The target is the HTH-type transcriptional regulator YgaV, from Burkholderiales; the sequence shown may be one domain of it.

Target sequence: MSAKSVKQTETMQLDAELAAFCKAMGHPARLALLRFLSRHETCFFGDFSEIVPLSASTISQHLAVLEKAGLIRSSAERQRGCYCVDPKGLQRLRELMGRAIGPT

Starting binder, a minibinder of 80 residues: MSPIEEVERLFEALLEFFREIFGLTEEQERRAREIFRRFLRALREAGLEERAEEIFGANMPILVAAFGQGEERRRRRRSQ

In silico complex, binder last:
């Protein structure tokens, strides 16, 4: 048996993870939301339409995409509409970039 | 707004996000911008401007990897 394809399989999974993050970030409105949330140390509760000129339903769809990708999270303690960046997701994204570009 | 202009805005927003979150060096930003310029030039030479957003999205992981490249100082590990 060839010397195991474990390394190849692991590389394919890492590429897929990075691609999924990039797909979620690949929209100007989602990047604007991410940059806004990243400047806050606590979860933001407020009107996102003041940040991007989009309808509430469109903003909700964008937030869902970011949350599904693990880049933001909602607060289980508060009512809906309270979001902040997800430190686990950001750390993972940094790890994926670091493997492609070297140690931090 | 043209597809090229849309992609340019997306690239700038992406670069700013990574700078804010991960602290890109000047060399990393310079290399990312150089790769992006070459990407746009290739699109124009191929006549693919109307598909710029689609093609940029498909190549975005390569560009993100480049955000961390572009410098030789990866923690000096060997002395000569």
């Amino acid at each position: 048996m060839s010397a195991k394809s474990v390394k190849q399989t692991e590389t394919m999974q890492l590429d897929a993870e990075l691609a999924a993050f990039c797909k979620a970030m690949g929209h100007p409105a989602r990047l604007a939301l991410l940059r806004f949330l990243s400047r806050h140390e606590t979860c933001f509760f407020g009107d996102f339409s003041e940040i991007v000129p989009l309808s509430a339903s469109t903003i909700s769809q964008h937030l869902a995409v970011l949350e599904k990708a693990g880049l933001i999270r909602s607060s289980a303690e508060r009512q809906r509409g309270c979001y902040c960046v997800d430190p686990k997701g950001l750390q993972r994204l940094r790890e994926l970039m670091g493997r492609a570009i070297g140690p931090t | 707004m043209s597809p090229i202009e849309e992609v340019e805005r997306l690239f700038e927003a992406l670069l700013e996000f990574f700078r804010e979150i991960f602290g890109l060096t000047e060399e990393q930003e310079r290399r990312a911008r150089e790769i992006f310029r070459r990407f746009l030039r290739a699109l124009r030479e191929a006549g693919l401007e109307e598909r710029a957003e689609e093609i940029f999205g498909a190549n975005m992981p390569i560009l993100v990897a480049a955000f961390g490249q572009g410098e030789e100082r990866r923690r000096r590990r060997r002395s000569q």

Everything below, structures and outcomes alike, is computed rather than measured: the complexes are predicted, and each design is judged on its modelled binding interface.

## Round 1: V7→A and L10→N

What happens when two positions on the binder's helix 1 change together, with V7→A trimming a small greasy side chain and L10→N replacing a larger one with a polar amide?

Prediction: binding is strongly reduced relative to the starting design, which stays the running best. Binder L10 packs against target G26, H27 and P28, while V7 has no steady target contact. The variant gives no reliable placement, so its new contacts can't be read. A likely factor is that asparagine is smaller and more polar than leucine and fills this patch poorly, though the pair was tested together.

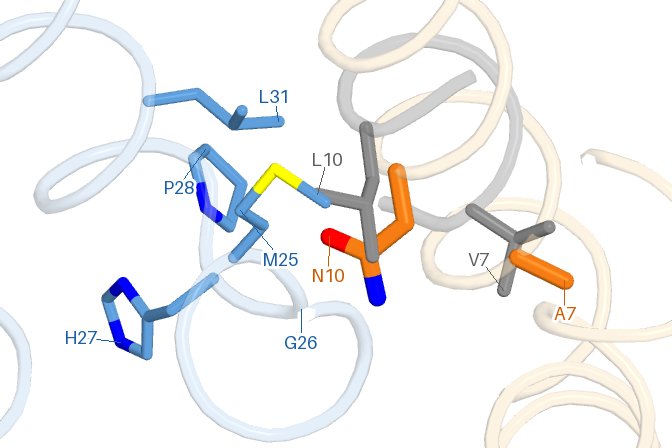
Binder substitutions L10→N and V7→A near target M25, G26, H27, P28 and L31, with the old side chains in gray, the new ones in orange and the target's residues in blue. Throughout, dashed lines are the polar contacts of just the one model drawn; some don't hold up in repeat predictions, and the text doesn't count them.

## Round 2: M60→R and A65→Y

Can helix 3 of the binder take a long, charged side chain through M60→R, along with a large aromatic one through A65→Y?

Prediction: the variant scores far below the running best, and neither substitution is kept. Binder M60 sits against target C22, M25 and G26; A65 only grazes A100 and I101. No trustworthy arrangement emerges for the new residues. Arginine's positive charge probably suits the largely uncharged pocket around C22 and M25 badly, but the tyrosine may share the blame.

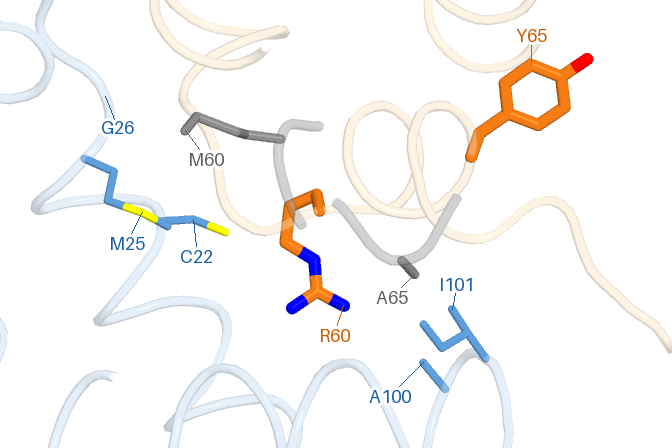
Binder substitutions M60→R and A65→Y, with the variant laid onto the earlier design's pose, near target C22, M25, G26, A100 and I101.

## Round 3: E20→N and P61→S

Does the interface tolerate the loss of a negative charge on helix 1, E20→N, together with a swap of proline for small, polar serine on helix 3, P61→S?

Prediction: affinity is expected to fall, so the starting design remains the running best. Binder E20 forms a salt bridge with target R39; N20 instead hydrogen-bonds to S38. S61 keeps all of P61's contacts, with L18, A19 and C22. Elsewhere, binder E16 picks up a salt bridge with R39, but L10 loses G26 and H27, and F17 loses L31. Losing the charge at position 20 may contribute, since asparagine cannot pair with arginine as an acid does.

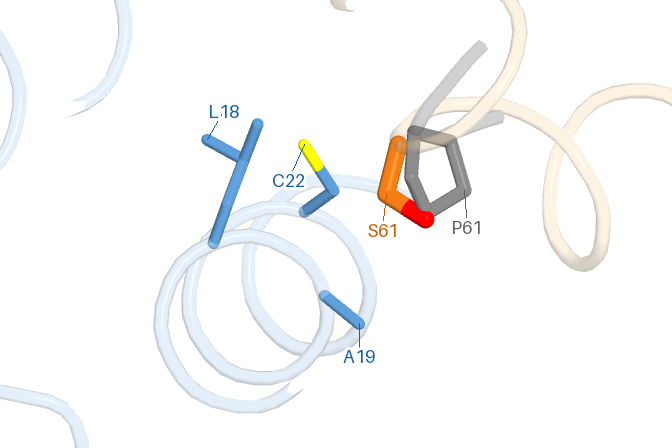
Binder substitution P61→S beside target L18, A19 and C22.

## Round 4: L10→H and E53→F

What if position 10 on helix 1 becomes a polar aromatic ring, L10→H, while E53→F puts a greasy ring at the start of helix 3?

Prediction: binding is improved, and this design becomes the running best. H10 keeps leucine's contacts with target G26, H27 and P28, adds L31, and its side chain hydrogen-bonds to the backbone of M25. F53 now packs on P28, where E53 had no steady partner. Histidine plausibly works because it offers both a flat ring for packing and a polar group for the backbone, whereas the new phenylalanine adds nonpolar surface. The two gains cannot be separated.

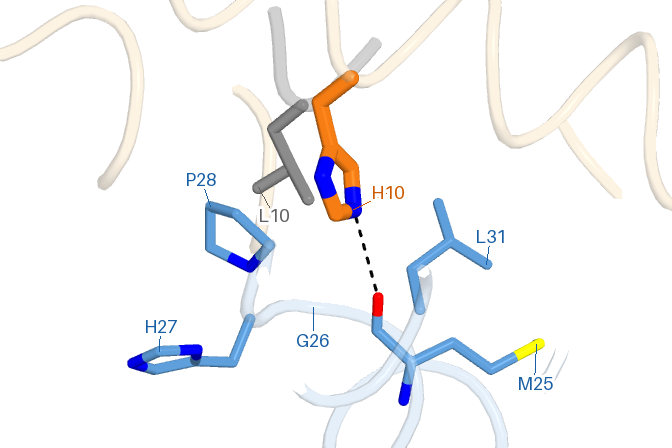
Binder substitution L10→H near target M25, G26, H27, P28 and L31.

## Round 5: F17→Y and E72→L

Is there anything to gain from adding a hydroxyl to a helix 1 aromatic, F17→Y, while E72→L removes a negative charge on helix 4?

Prediction: binding is essentially unchanged, so the running best stays in place. Binder F17 packs on target M25, L34 and R35. Y17 gives up M25, gains L31 and S38, and hydrogen-bonds to S38. E72 had packed on I101, while L72 only brushes R94. One reading is that the tyrosine's new polar contact is offset by what is lost around it.

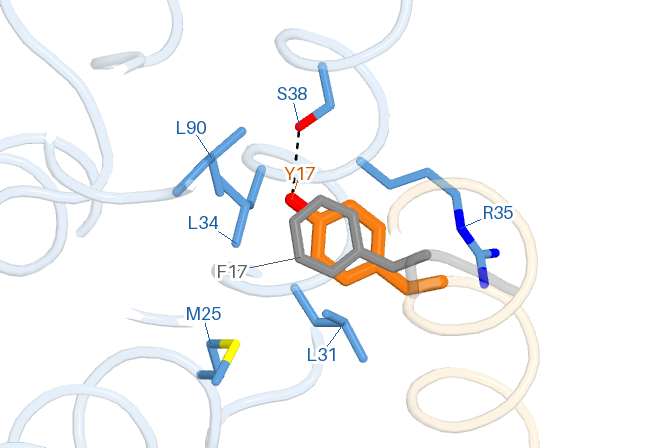
Binder substitution F17→Y near target M25, L31, L34, R35, S38 and L90.

## Round 6: F17→Y and G68→A

How does the same helix 1 substitution, F17→Y, fare when its partner is G68→A, a single added methyl in the loop after helix 3?

Prediction: this pair is strongly disfavored by the calculation, and the running best is retained. Y17 again hydrogen-bonds to target S38 and packs on L31, L34 and R35. G68 had only skimmed M97, and A68 has no steady contact. Meanwhile binder F18 loses L93 and M60 loses M25. Glycine is the most flexible residue, so the loop may need that freedom, but the contacts alone don't account for so large a drop.

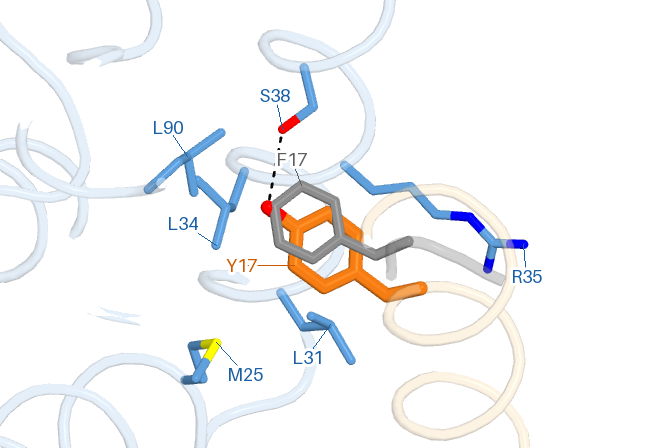
Binder substitution F17→Y near target M25, L31, L34, R35, S38 and L90, in the variant that also carries G68→A.

## Round 7: E16→R, F17→Y and Q69→N

Can helix 1 accept a reversed charge, E16→R, beside F17→Y, with Q69→N shortening an amide in the loop?

Prediction: the design scores below the running best, which does not change. Binder E16 packs on target R35 and forms a salt bridge with it; R16 places a second positive charge close by. Y17 makes the same S38 hydrogen bond as before, and N69 gains packing on I101. Repulsion between like charges is the likeliest cost here, although three changes arrived at once.

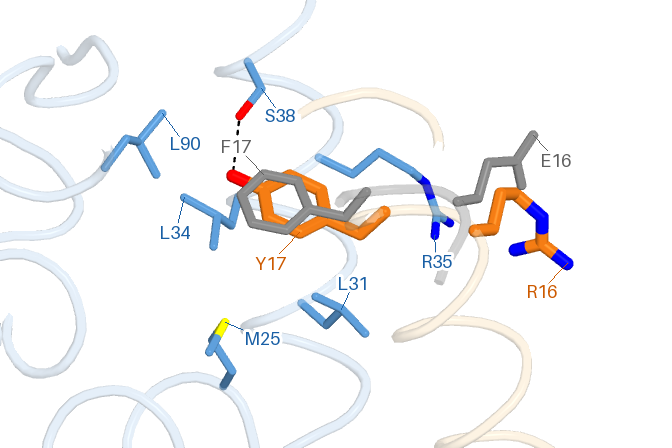
Binder substitutions F17→Y and E16→R near target M25, L31, L34, R35, S38 and L90.

## Round 8: F17→Y and V64→Y

What does a much bigger side chain on helix 3, V64→Y, do when combined with F17→Y on helix 1?

Prediction: binding is reduced, and neither substitution is carried forward. Binder V64 packs on target C22 and M97, but Y64 holds no steady contact. The whole binder shifts on the target, and F18 loses L93. Y17 still reaches S38. Tyrosine is probably too bulky for the space that valine fills.

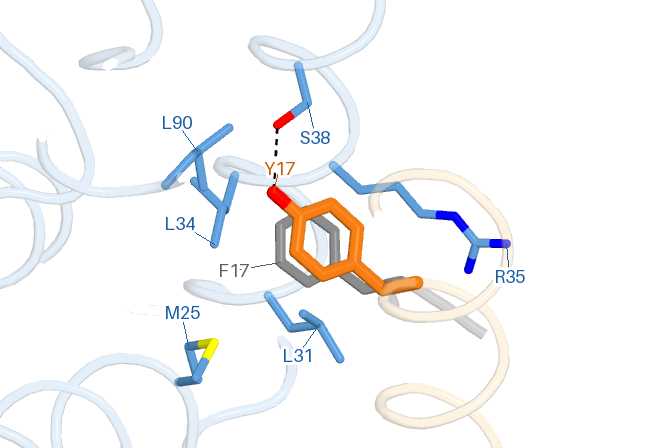
Binder substitution F17→Y near target M25, L31, L34, R35, S38 and L90, in the variant that also carries V64→Y.

## Round 9: F22→W and G68→M

Would a larger aromatic at the end of helix 1, F22→W, help if the loop also gains a long, greasy side chain through G68→M?

Prediction: the pair is expected to reduce affinity, leaving the running best as it was. Binder F22 packs on target L90, L93, R94 and M97, and its backbone hydrogen-bonds to R94. W22 loses both L90 and that hydrogen bond. M68 gains I101, but F18 gives up L93 and V64 gives up C22. The wider tryptophan ring may fit less neatly than phenylalanine, though G68→M could also be disturbing the neighbors.

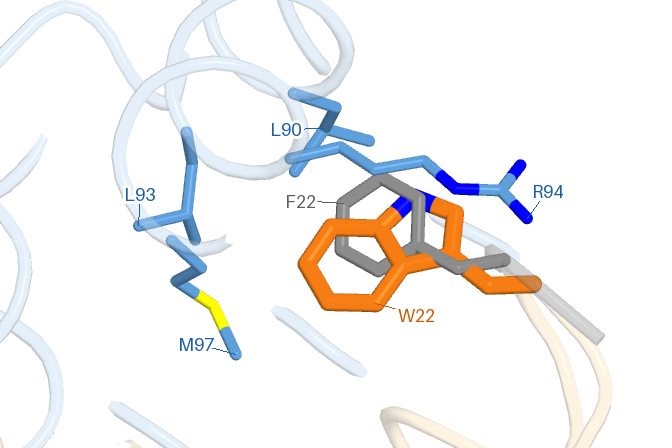
Binder substitution F22→W near target L90, L93, R94 and M97.

## Round 10: I21→V and R73→E

What follows from shaving one carbon off a helix 1 side chain, I21→V, and reversing a charge on helix 4, R73→E?

Prediction: the calculation favors this pair, which joins L10→H and E53→F in the new running best. Yet binder I21 packs on target S38 and L90, while V21 only lightly touches S38, L90 and R94. Position 73 has no steady target contact before or after. The listed contacts therefore don't explain the gain, and neither substitution can be credited alone.

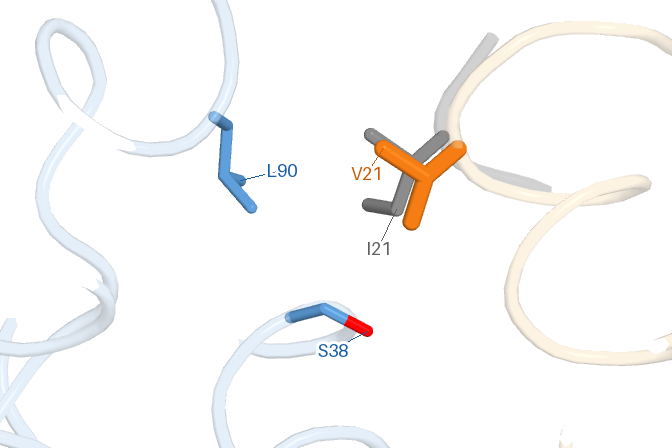
Binder substitution I21→V near target S38 and L90.

## Round 11: F22→M and E72→D

Can a flexible, non-aromatic side chain replace the ring at position 22, F22→M, while E72→D shortens an acid on helix 4?

Prediction: predicted binding drops sharply, and the running best stands. M22 keeps target L93 and R94 but loses the L90 and M97 packing that F22 had. Binder E72 packs on R99, whereas D72 only grazes I101. The binder also settles in a different position, with P61 losing L18. Losing the broad aromatic face at position 22 is a reasonable suspect, but the shorter acid may matter too.

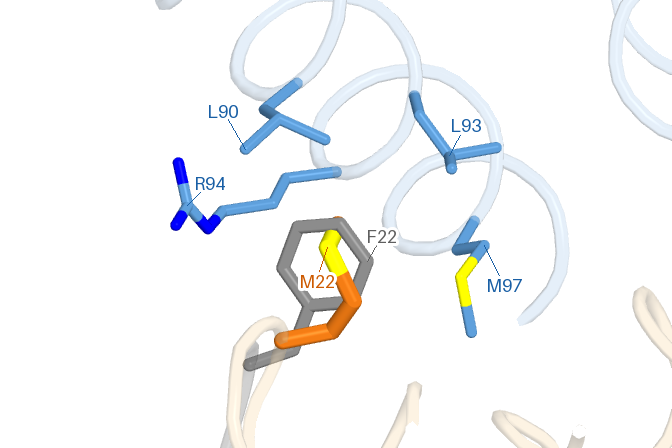
Binder substitution F22→M near target L90, L93, R94 and M97.

## Round 12: G57→V, M60→L and Q69→E

How does helix 3 respond to two nonpolar changes, G57→V and M60→L, made alongside a new negative charge in the loop, Q69→E?

Prediction: the variant scores above the running best and replaces it. V57 now packs on target G26, where G57 had no steady contact. L60 keeps M60's packing on C22, and E69 packs on A100, where Q69 had merely brushed M97. There are costs: binder E16 no longer packs on R35, and F18 loses M25. Extra nonpolar surface at position 57 is a plausible source of the gain, though not a proven one.

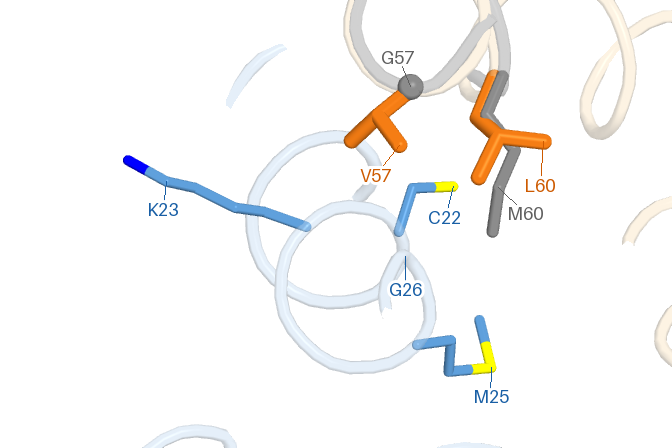
Binder substitutions M60→L and G57→V near target C22, K23, M25 and G26.

## Round 13: I35→V and G70→T

Do changes away from the target matter, with I35→V trimming helix 2 and G70→T adding a branched, polar side chain to the loop?

Prediction: binding is improved again, and both substitutions enter the running best. Neither position has a steady target contact before or after. The differences appear elsewhere: binder F17 gains S38, F18 regains M25, and the backbone of F22 hydrogen-bonds to R94. Any effect of these substitutions is thus presumably indirect, and the contacts don't show how it arises.

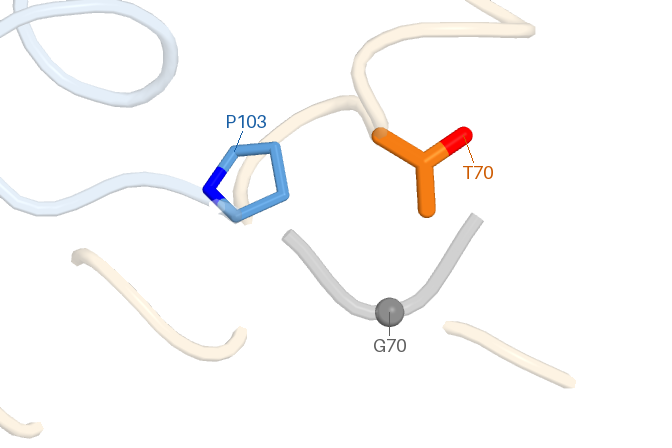
Binder substitution G70→T near target P103, with the old binder laid onto the new pose.

## Round 14: L14→Y and I62→M

Is there room for a large, polar-tipped ring on helix 1, L14→Y, with I62→M altering helix 3?

Prediction: a large loss of affinity is expected, so the running best is unchanged. Y14 keeps leucine's packing on target M25 and L31, and its side chain hydrogen-bonds to the backbone of M25 and G26. Position 62 touches nothing steadily in either design. Around them, binder H10 loses G26, A13 loses R35 and F17 loses S38, while E16 gains R35 and F17 gains L31. The bulkier tyrosine may crowd its neighbors, outweighing its new hydrogen bonds.

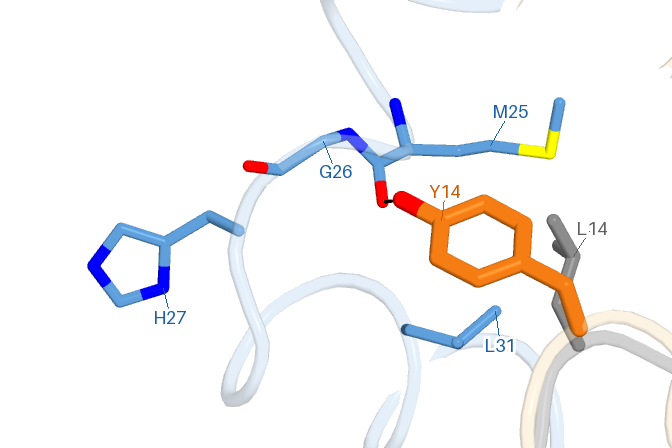
Binder substitution L14→Y near target M25, G26, H27 and L31.

## Round 15: H10→L, P61→G and T70→A

What if position 10 returns to leucine, H10→L, while P61→G strips the side chain from a helix 3 contact and T70→A simplifies the loop?

Prediction: binding is strongly reduced, and none of the three is adopted. H10 packs on target G26, H27, P28 and L31 and hydrogen-bonds to the backbone of M25; P61 packs on L18, A19 and C22. The variant has no dependable placement, so what replaces these contacts is unknown. Leucine cannot make histidine's side-chain hydrogen bond, and glycine offers little to pack, so either could contribute.

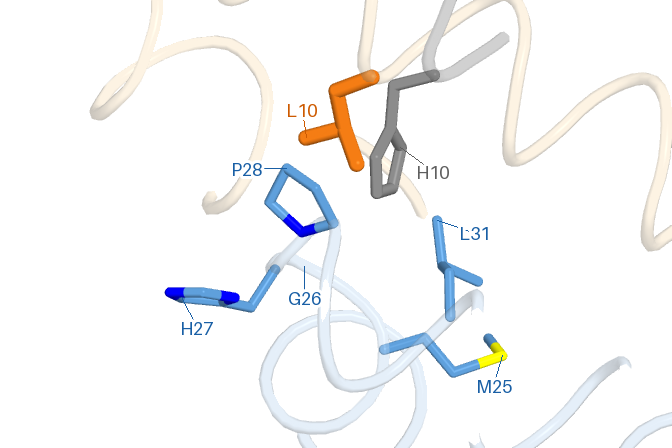
Binder substitution H10→L near target M25, G26, H27, P28 and L31.

## Round 16: F53→V, E71→R and R74→L

Can the binder give up an aromatic on helix 3, F53→V, while helix 4 takes a charge reversal, E71→R, and loses a positive charge, R74→L?

Prediction: the trio scores far below the running best, which holds. V53 loses F53's packing on target P28, and L74 loses the hydrogen bond that R74's side chain makes to the backbone of G98. Position 71 moves from a light touch on P103 to one on I101. Binder F17 gains M25 and L31 but loses S38, P61 loses L18, and F22 loses its backbone hydrogen bond to R94. A nonpolar leucine cannot replace arginine's polar contact, which may explain part of the drop.

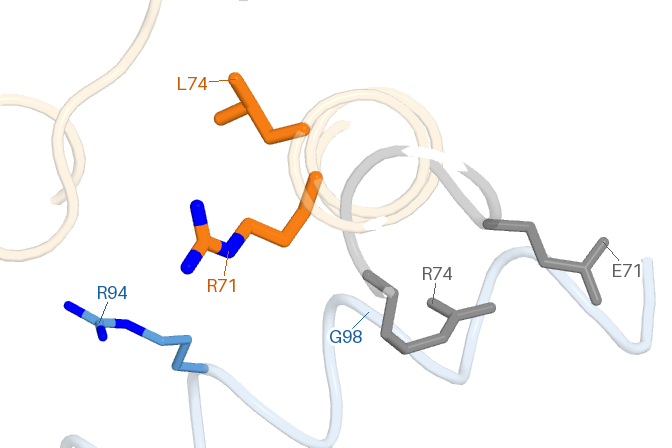
Binder substitutions E71→R and R74→L near target R94 and G98, with the old binder laid onto the new pose.

## Round 17: E16→G, V57→I and P61→E

Does the interface hold if helix 1 loses an acid, E16→G, while helix 3 gains a slightly larger side chain, V57→I, and a new acid, P61→E?

Prediction: binding is reduced, and the running best is kept. Binder E16 has a salt bridge with target R35, which G16 barely reaches. I57 still packs on G26, and E61 still packs on L18, A19 and C22. E20 gains a salt bridge with R35 and F17 gains M25, but A13 loses R35. Removing the charge at position 16, or placing one against the mostly nonpolar L18, A19 and C22, could each be costly.

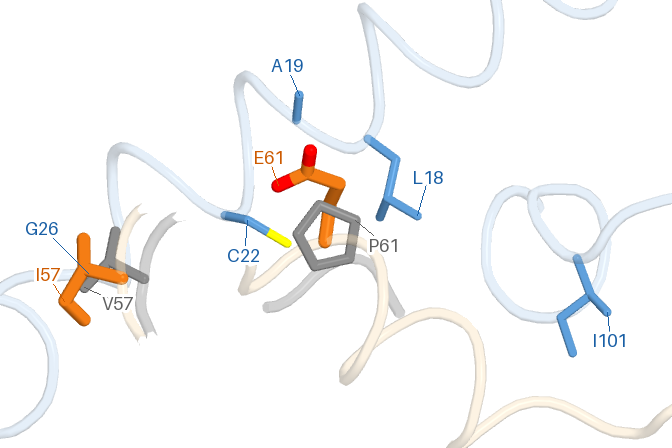
Binder substitutions P61→E and V57→I near target L18, A19, C22, G26 and I101.

## The best design

The overall best is the design from Round 13, predicted to bind far better than the start. It carries L10→H, I21→V, I35→V, E53→F, G57→V, M60→L, Q69→E, G70→T and R73→E.

Final binder: MSPIEEVERHFEALLEFFREVFGLTEEQERRAREVFRRFLRALREAGLEERAFEIFVANLPILVAAFGETEEERRRRRSQ

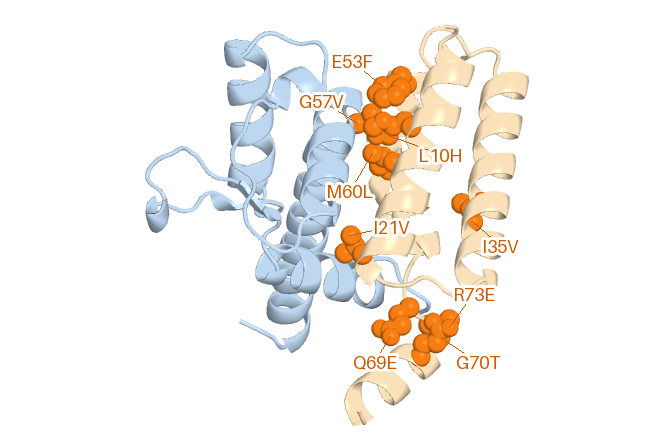
The whole final complex, with the target in pale blue, the binder in pale orange and the side chains that differ from the start as orange spheres.

## What this target wants from a binder

The predictions favor a helix 1 that is greasy along one face and acidic at its edge. Leucine at 14 and phenylalanine at 18 and 22 pack around target M25, L31, L93 and M97; the larger or non-aromatic replacements tried at 14 and 22 all came in losing combinations. At 17, phenylalanine is the safe choice, since tyrosine was at best neutral. Histidine at 10 suits the M25 to P28 stretch, combining packing with a backbone hydrogen bond.

Acids at 16 and 20 match target R35 and R39. Variants that removed either one scored lower, always with other changes present, so avoid neutral or positive side chains there.

On helix 3, the predictions favor compact nonpolar residues: valine at 57 and 64, leucine at 60 and proline at 61, near G26, C22, L18 and A19. Phenylalanine at 53 adds packing on P28. Arginine at 60, tyrosine at 64, and serine, glycine or glutamate at 61 all appeared in weaker designs. Arginine at 74 is worth keeping for its hydrogen bond to the backbone of G98.

Glycine at 68 also looks worth keeping, as both replacements came with losses. Finally, some gains came with substitutions that touch the target lightly or not at all, so contacts alone are an incomplete guide.